Side-chain substitutions in a nanobody against a DUF6455 protein

The target is a DUF6455 domain-containing protein from Rhodobacterales.

Target sequence: MHSLGNPIKHFWLVQDMARSTGVDLAQARRDGRLSPEDWSAMVTRCRGCQWTEGCEHWLDANKQGADAEVPPGCANRAVFDRLRETV

Starting nanobody, numbered sequentially along the chain: EVQLVESGGGLVQPGGSLRLSCAASGRTVSDIDMGWFRQAPGQEREFVALIEKGSGSTDYSDSAKGRFTISRDNAKNTVYLQMNSLKPEDTGVYFCAAADTSPILIFYWGQGTQVTVSS

A model of the two together, with the target as the first chain:
């Protein structure tokens, strides 16, 4: 049985990763750079991530930051890198 | 459609306690993932606590651990957040959330209830 992580927890992890790396998800939504389908896929991808414990430790170490580079272990790295490039 | 209504917020002194309630309709609280978020003025919403559908397993943010307890009462279709040892940094609007993943991820939010911790 393959189960995905808790949707509330991973919603939060996606939001916290965005904050830590300087990605404004709300602005991306307003600009049409992040569709509702894209956002749903980000959360679902995070729920399937094999690096959740590492992600939580990274986020804790970076809670004061707002411009960190997206960690290579993040399942949403490509999306975050794309959104950072088009700011 | 899931509707969530929060209550129980108020003004309390540091060290005090409050119990927030989230009355749900449209879905049984044990059949949907439920949680609490909070938002301080000028800040983004932040995670506080969750309770898993079915199992009722709980998880908390670092700031909530040891002080806050999430629970549910299936007979009243209500989720609670018991907040003890409150600090001024706990001040904010507390939102109940529910997450449905069938077939796509949909979040439901309540209107929020204000908690103010002030000496």
């Amino acid at each position: 049985m393959h189960s995905l992580g808790n949707p509330i927890k991973h919603f939060w992890l996606v939001q916290d990763m965005a904050r830590s790396t300087g990605v404004d998800l709300a602005q991306a939504r307003r600009d049409g750079r992040l569709s509702p389908e894209d956002w749903s896929a980000m959360v679902t991808r995070c729920r399937g991530c094999q690096w959740t414990e590492g992600c939580e430790h990274w986020l804790d170490a970076n809670k004061q930051g707002a411009d960190a580079e997206v960690p290579p272990g993040c399942a949403n790295r490509a999306v975050f890198d794309r959104l950072r490039e088009t700011v | 459609e899931v509707q969530l209504v929060e209550s129980g917020g108020g003004l309390v002194q540091p060290g005090g306690s409050l119990r927030l309630s989230c009355a749900a309709s449209g879905r049984t609280v044990s059949d949907i993932d439920m949680g609490w978020f909070r938002q301080a003025p000028g800040q983004e919403r932040e995670f506080v606590a969750l309770i898993e559908k079915g199992s009722g397993s709980t998880d908390y943010s670092d700031s909530a651990k040891g002080r806050f307890t999430i629970s549910r009462d299936n007979a009243k279709n209500t989720v609670y957040l018991q907040m003890n040892s409150l600090k001024p940094e706990d001040t904010g609007v507390y939102f109940c959330a529910a997450a449905d993943t069938s077939p796509i991820l949909i979040f439901y939010w309540g209107q929020g209830t204000q908690v103010t911790v002030s000496s």

Every structure here is predicted, and every effect comes from comparing computed interface scores, with nothing measured.

The first variant makes the substitutions Ala99Tyr and Leu105Trp in the binder's CDR3 loop. Predicted binding is greatly reduced. In the starting design, Ala99 rests against the target's Pro7 and Ile8, and Leu105 against its Val43. The large rings may not fit there, but the variant has no reliable placement to show which is responsible. The starting design remains the parent sequence.

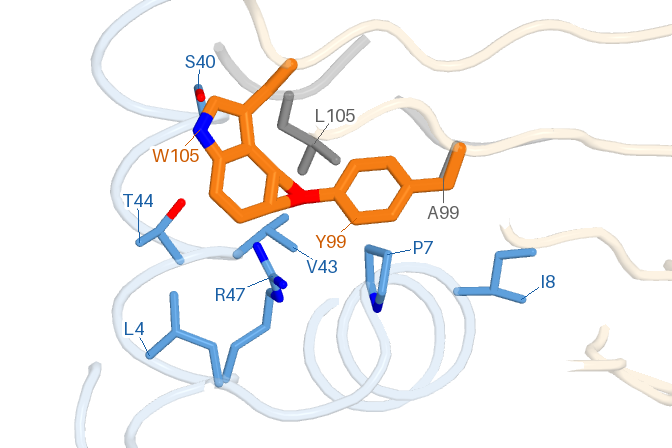
Ala99Tyr and Leu105Trp overlaid on the parent pose near target Pro7, Ile8 and Val43, with old side chains gray, new ones orange and target residues blue. Dashes in these pictures mark polar contacts in a single prediction; a bond that most other predictions lack is treated as absent in the text.

Ala97Gly, Ala99Lys and Phe107Trp, all in CDR3, are computed to be strongly unfavorable. The parent's Ala99 and Phe107 cover a nonpolar patch of target Pro7, Ile8 and Phe11. No dependable complex emerges, so crowding by the longer side chains is only a possible explanation.

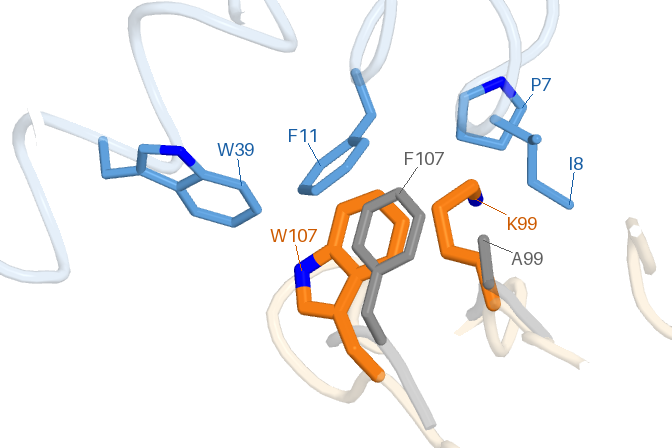
Ala99Lys and Phe107Trp overlaid on the parent pose beside target Pro7, Ile8 and Phe11.

Glu52Asp in CDR2, with Leu105Phe and Phe107Met in CDR3, is predicted to strengthen binding greatly. Where Leu105 met only target Val43, the phenylalanine ring also reaches Pro7, Phe11, Trp39 and Ser40, and its backbone hydrogen-bonds to Ser40. A flat, nonpolar ring seems well suited to this largely hydrophobic site between helices. The shorter Asp52 hydrogen-bonds to target Asn6, which glutamate only grazed. Met107 keeps target Phe11 but gives up Ile8, which the binder's Asp33 now touches. The three substitutions share the credit and all enter the parent sequence.

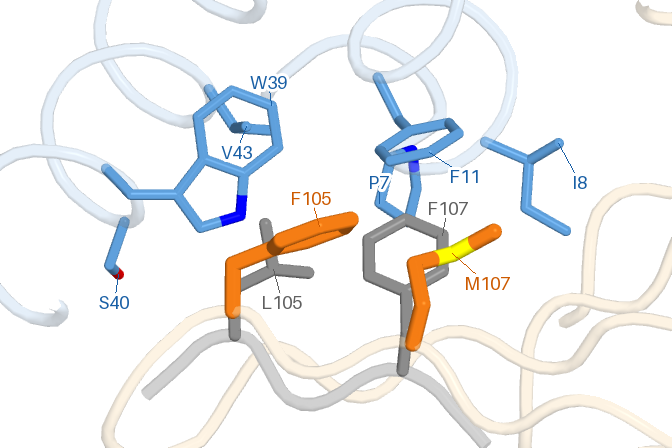
Leu105Phe and Phe107Met among target Pro7, Ile8, Phe11, Trp39, Ser40 and Val43.

The next variant pairs Gly35Leu in CDR1 with Leu50Ile in CDR2, and it is far inferior by the score. In the parent, Gly35 lies just beside target Ile8, while Leu50 sits against Asn6, Ile8 and Lys9. There may be little room for a side chain at 35, though the prediction is too uncertain to reveal new contacts.

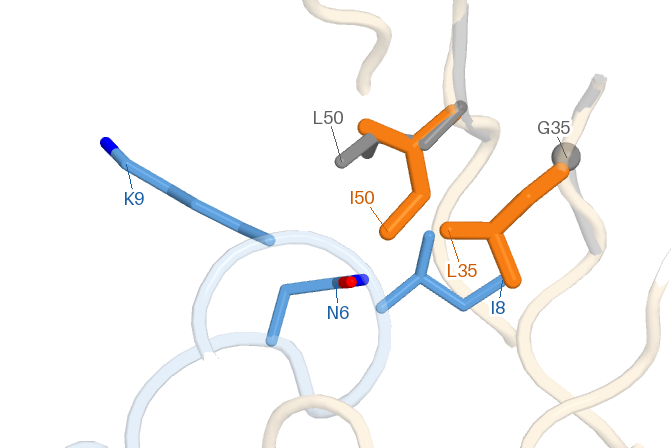
Gly35Leu and Leu50Ile superimposed on the parent pose near target Asn6, Ile8 and Lys9.

With Leu50His, Asp52Asn and Ile104Thr, predicted binding is reduced. Asn52 preserves the hydrogen bond to target Asn6, and position 104 in CDR3 stays marginal. The more polar His50, however, no longer leans on target Lys9, and the binder's Asp33 parts from Ile8. Lost packing may be the cost.

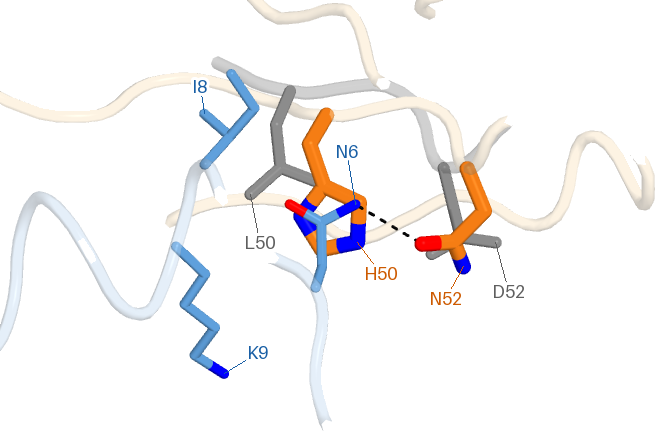
Leu50His and Asp52Asn with target Asn6, Ile8 and Lys9.

Ala97Arg and Ile104Ser together are predicted to weaken binding sharply. Neither position makes much contact before or after. Yet the binder's framework residues Phe47 and Trp109 lose their hold on target Ile8 and Phe11 respectively, while its Glu44 picks up target Arg19. A long, charged arginine next to the hydrophobic patch may nudge the framework aside.

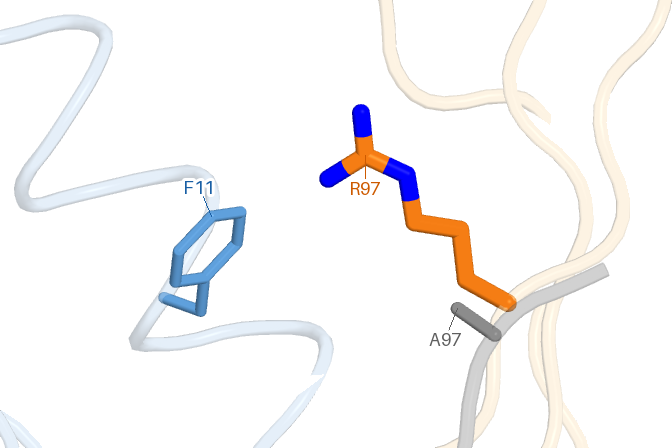
Ala97Arg beside target Phe11.

A variant carrying Leu50Phe and Phe105His is computed to be highly unfavorable. Histidine puts a smaller, polar ring where Phe105 met target Phe11, Trp39 and Val43, and phenylalanine adds bulk next to target Ile8. Either could hurt, and no trustworthy binding mode is found.

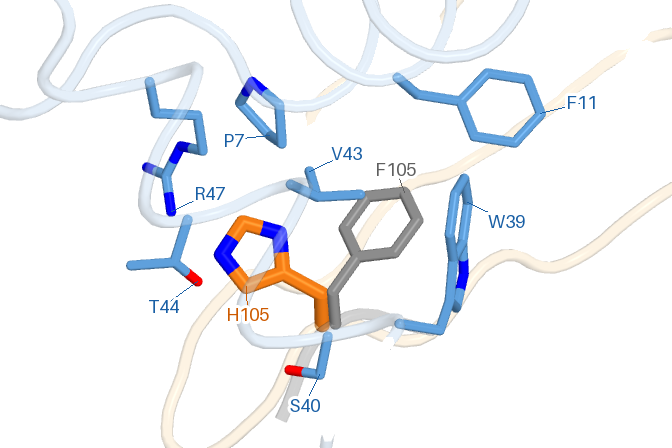
Phe105His overlaid on the parent pose among target Pro7, Phe11, Trp39 and Val43.

Asp52Lys with Ala97Gly is inferior by the score. Lys52 only skims target Asn6, so the aspartate's hydrogen bond disappears, as does the contact between binder Asp33 and target Ile8. Gly97 is as peripheral as alanine was. The contacts suggest that a short hydrogen-bond acceptor suits position 52, although glycine could also loosen the loop.

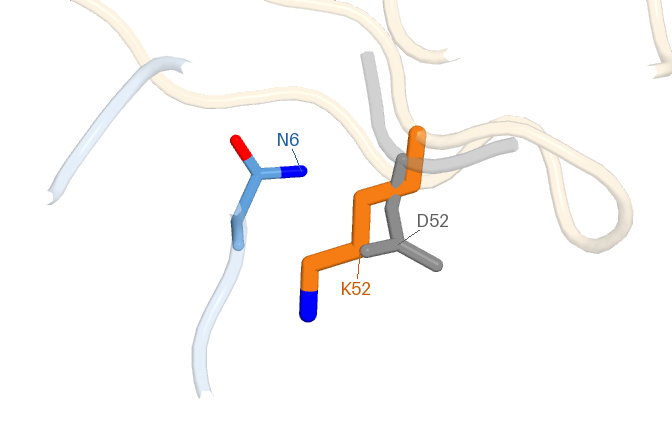
Asp52Lys next to target Asn6.

Leu50Ile now comes with two reversions, Asp52Glu and Phe105Leu. Predicted binding is reduced. Leu105 retains target Val43 and the backbone bond to Ser40 but lacks the ring's wider reach. Glu52 forfeits the bond to target Asn6, Ile50 misses Lys9, and the binder's Phe37 and Phe47 each shed some packing. This fits a benefit from Asp52 and Phe105 without isolating either.

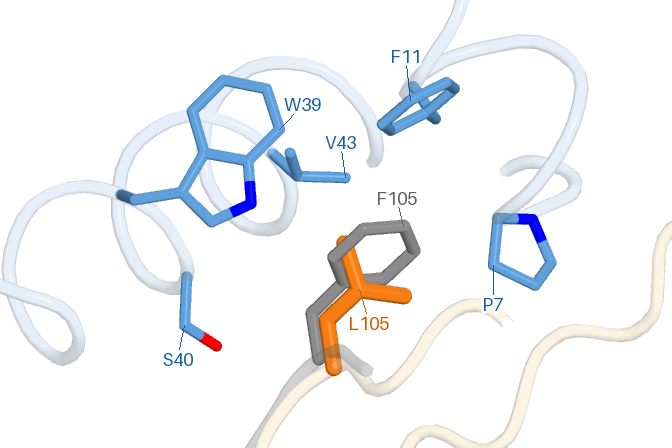
Phe105Leu with target Pro7, Phe11, Trp39, Ser40 and Val43.

Met34Tyr, Leu50Asn and Ala97Met, one in each CDR, are predicted to weaken binding. Met97 gains packing against target Ile8 and Phe11, and position 34 remains on the fringe. But Asn50 holds only Ile8, the binder's Phe47 lets go of that residue, and the salt bridge from binder Asp59 to target Lys9 breaks. These losses apparently outweigh the gain.

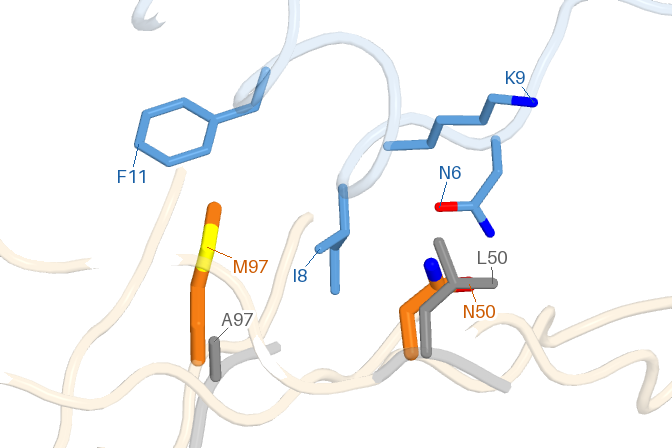
Leu50Asn and Ala97Met near target Asn6, Ile8, Lys9 and Phe11.

With Thr101Pro and Pro103Gly in CDR3, predicted binding is improved. Pro101 keeps threonine's contact with target Pro7 and adds Arg47. Gly103 hardly touches the target, but its neighbor Ile104 now settles against target Pro36 and Glu37. Proline restricts the backbone and glycine frees it, so moving the rigid point may let the loop lie closer to the helix. Both substitutions join the parent sequence.

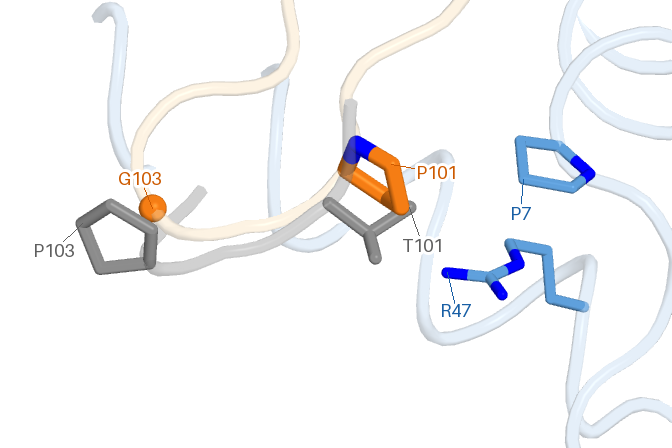
Thr101Pro and Pro103Gly with target Pro7 and Arg47.

Against this parent, the combination of Leu50Gln, Asp52Asn and Phe105Leu is far inferior by the score. Asn52 still bonds to target Asn6, and Gln50 trades packing on Lys9 for a hydrogen bond to its backbone. Leu105 falls short of target Pro7 and Phe11, while the binder's Asp33 loses Ile8 and its Phe37 loses Phe11. The extra polar bond seems a poor exchange for nonpolar coverage.

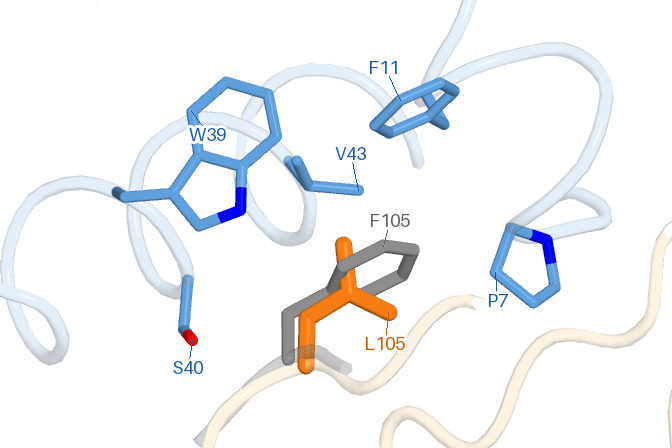
Phe105Leu amid target Pro7, Phe11, Trp39, Ser40 and Val43.

Leu50Asp, Gly103Pro and Phe105Gln are predicted to weaken binding severely. The variant cannot be placed with confidence, so only chemistry offers a guide. Aspartate brings a charge beside target Ile8, glutamine removes the ring that met Phe11 and Trp39, and proline may stiffen the loop.

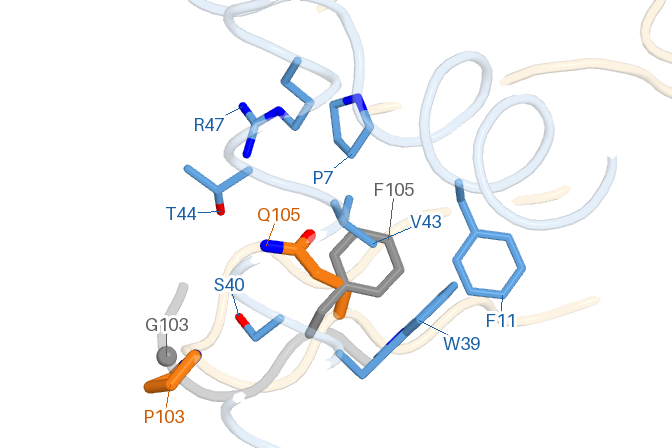
Phe105Gln and Gly103Pro near target Pro7, Phe11, Trp39, Ser40 and Val43.

Three leucines arrive together as Met34Leu, Ala99Leu and Ile104Leu, and predicted binding is much reduced. Leu34 stays peripheral, and Leu104 leaves target Pro36 and Glu37. Leu99 still meets target Pro7 and Ile8, but the binder's Pro101, Phe47 and Phe37 lose Pro7, Ile8 and Phe11 respectively. Binder Asp59 also approaches the like-charged target Glu56. A larger residue at 99 may prop the surfaces apart, consistent with the tyrosine and lysine variants.

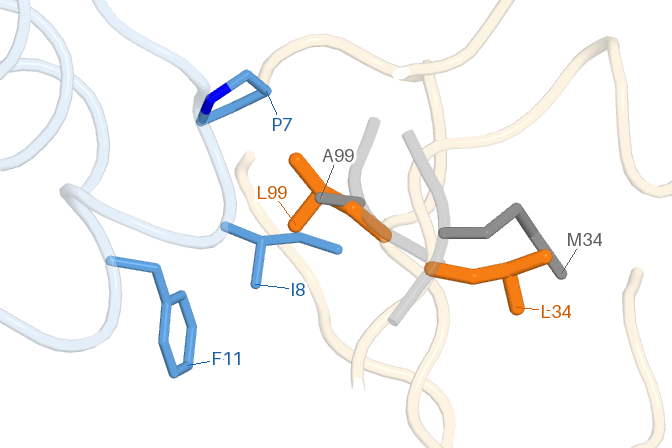
Ala99Leu and Met34Leu with target Pro7, Ile8 and Phe11.

Gly35Leu, Leu50Tyr and Ile104Val are computed to be very unfavorable. The first two add bulk near target Ile8, while valine shortens the side chain that reached Pro36 and Glu37. Without a credible complex, the cause stays open.

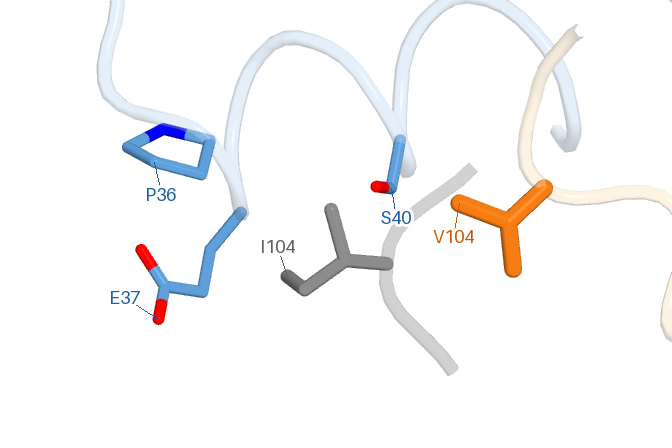
Ile104Val superimposed on the parent pose beside target Pro36, Glu37 and Ser40.

A variant with Leu50Ile, Ala99Lys and Ile104Leu is far inferior by the score. Two substitutions merely move a side-chain branch, whereas lysine adds length and charge where alanine met target Pro7 and Ile8. Lysine is a plausible culprit, but the binding geometry is unresolved, and both other substitutions also appear in earlier unfavorable variants.

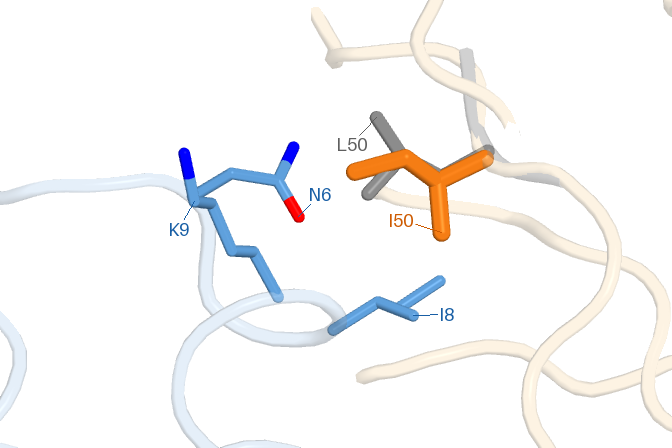
Leu50Ile overlaid on the parent pose near target Asn6, Ile8 and Lys9.

The best design overall carries Glu52Asp, Thr101Pro, Pro103Gly, Leu105Phe and Phe107Met. Its predicted binding is greatly improved over the start, and its interface is modelled with moderate confidence.

Final sequence: EVQLVESGGGLVQPGGSLRLSCAASGRTVSDIDMGWFRQAPGQEREFVALIDKGSGSTDYSDSAKGRFTISRDNAKNTVYLQMNSLKPEDTGVYFCAAADPSGIFIMYWGQGTQVTVSS

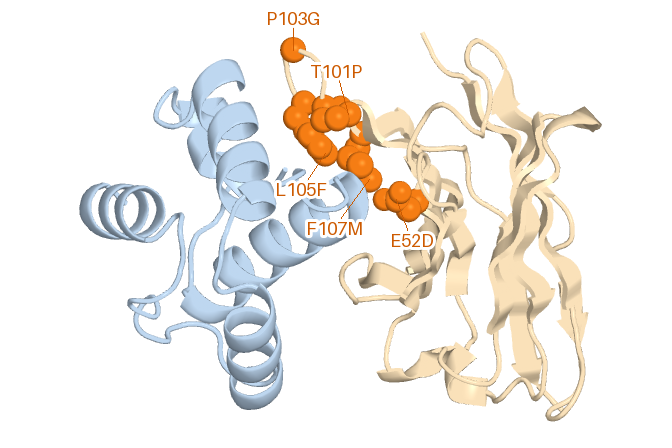
The final complex, with the target pale blue, the binder pale orange and side chains that differ from the start as orange spheres.

The predictions favor a close, nonpolar cover over the target's Pro7, Ile8, Phe11 and Trp12. The binder supplies it through framework Phe37, Phe47 and Trp109, together with Leu50, a small Ala99 and Met107. Phenylalanine is preferred at binder position 105, where it links that patch to target Trp39, Ser40 and Val43. Pro101 paired with Gly103 is favored too, with Ile104 reaching target Pro36 and Glu37. Around this core, binder Asp33 and Asp52 hydrogen-bond to target Asn6, and Asp59 pairs with target Lys9.

The predictions disfavor enlarging binder position 35 or 99, replacing Leu50, lengthening 52, placing arginine at 97, and exchanging Phe105 for a smaller or polar residue. Because every variant combines substitutions, each of these single-position preferences is an inference.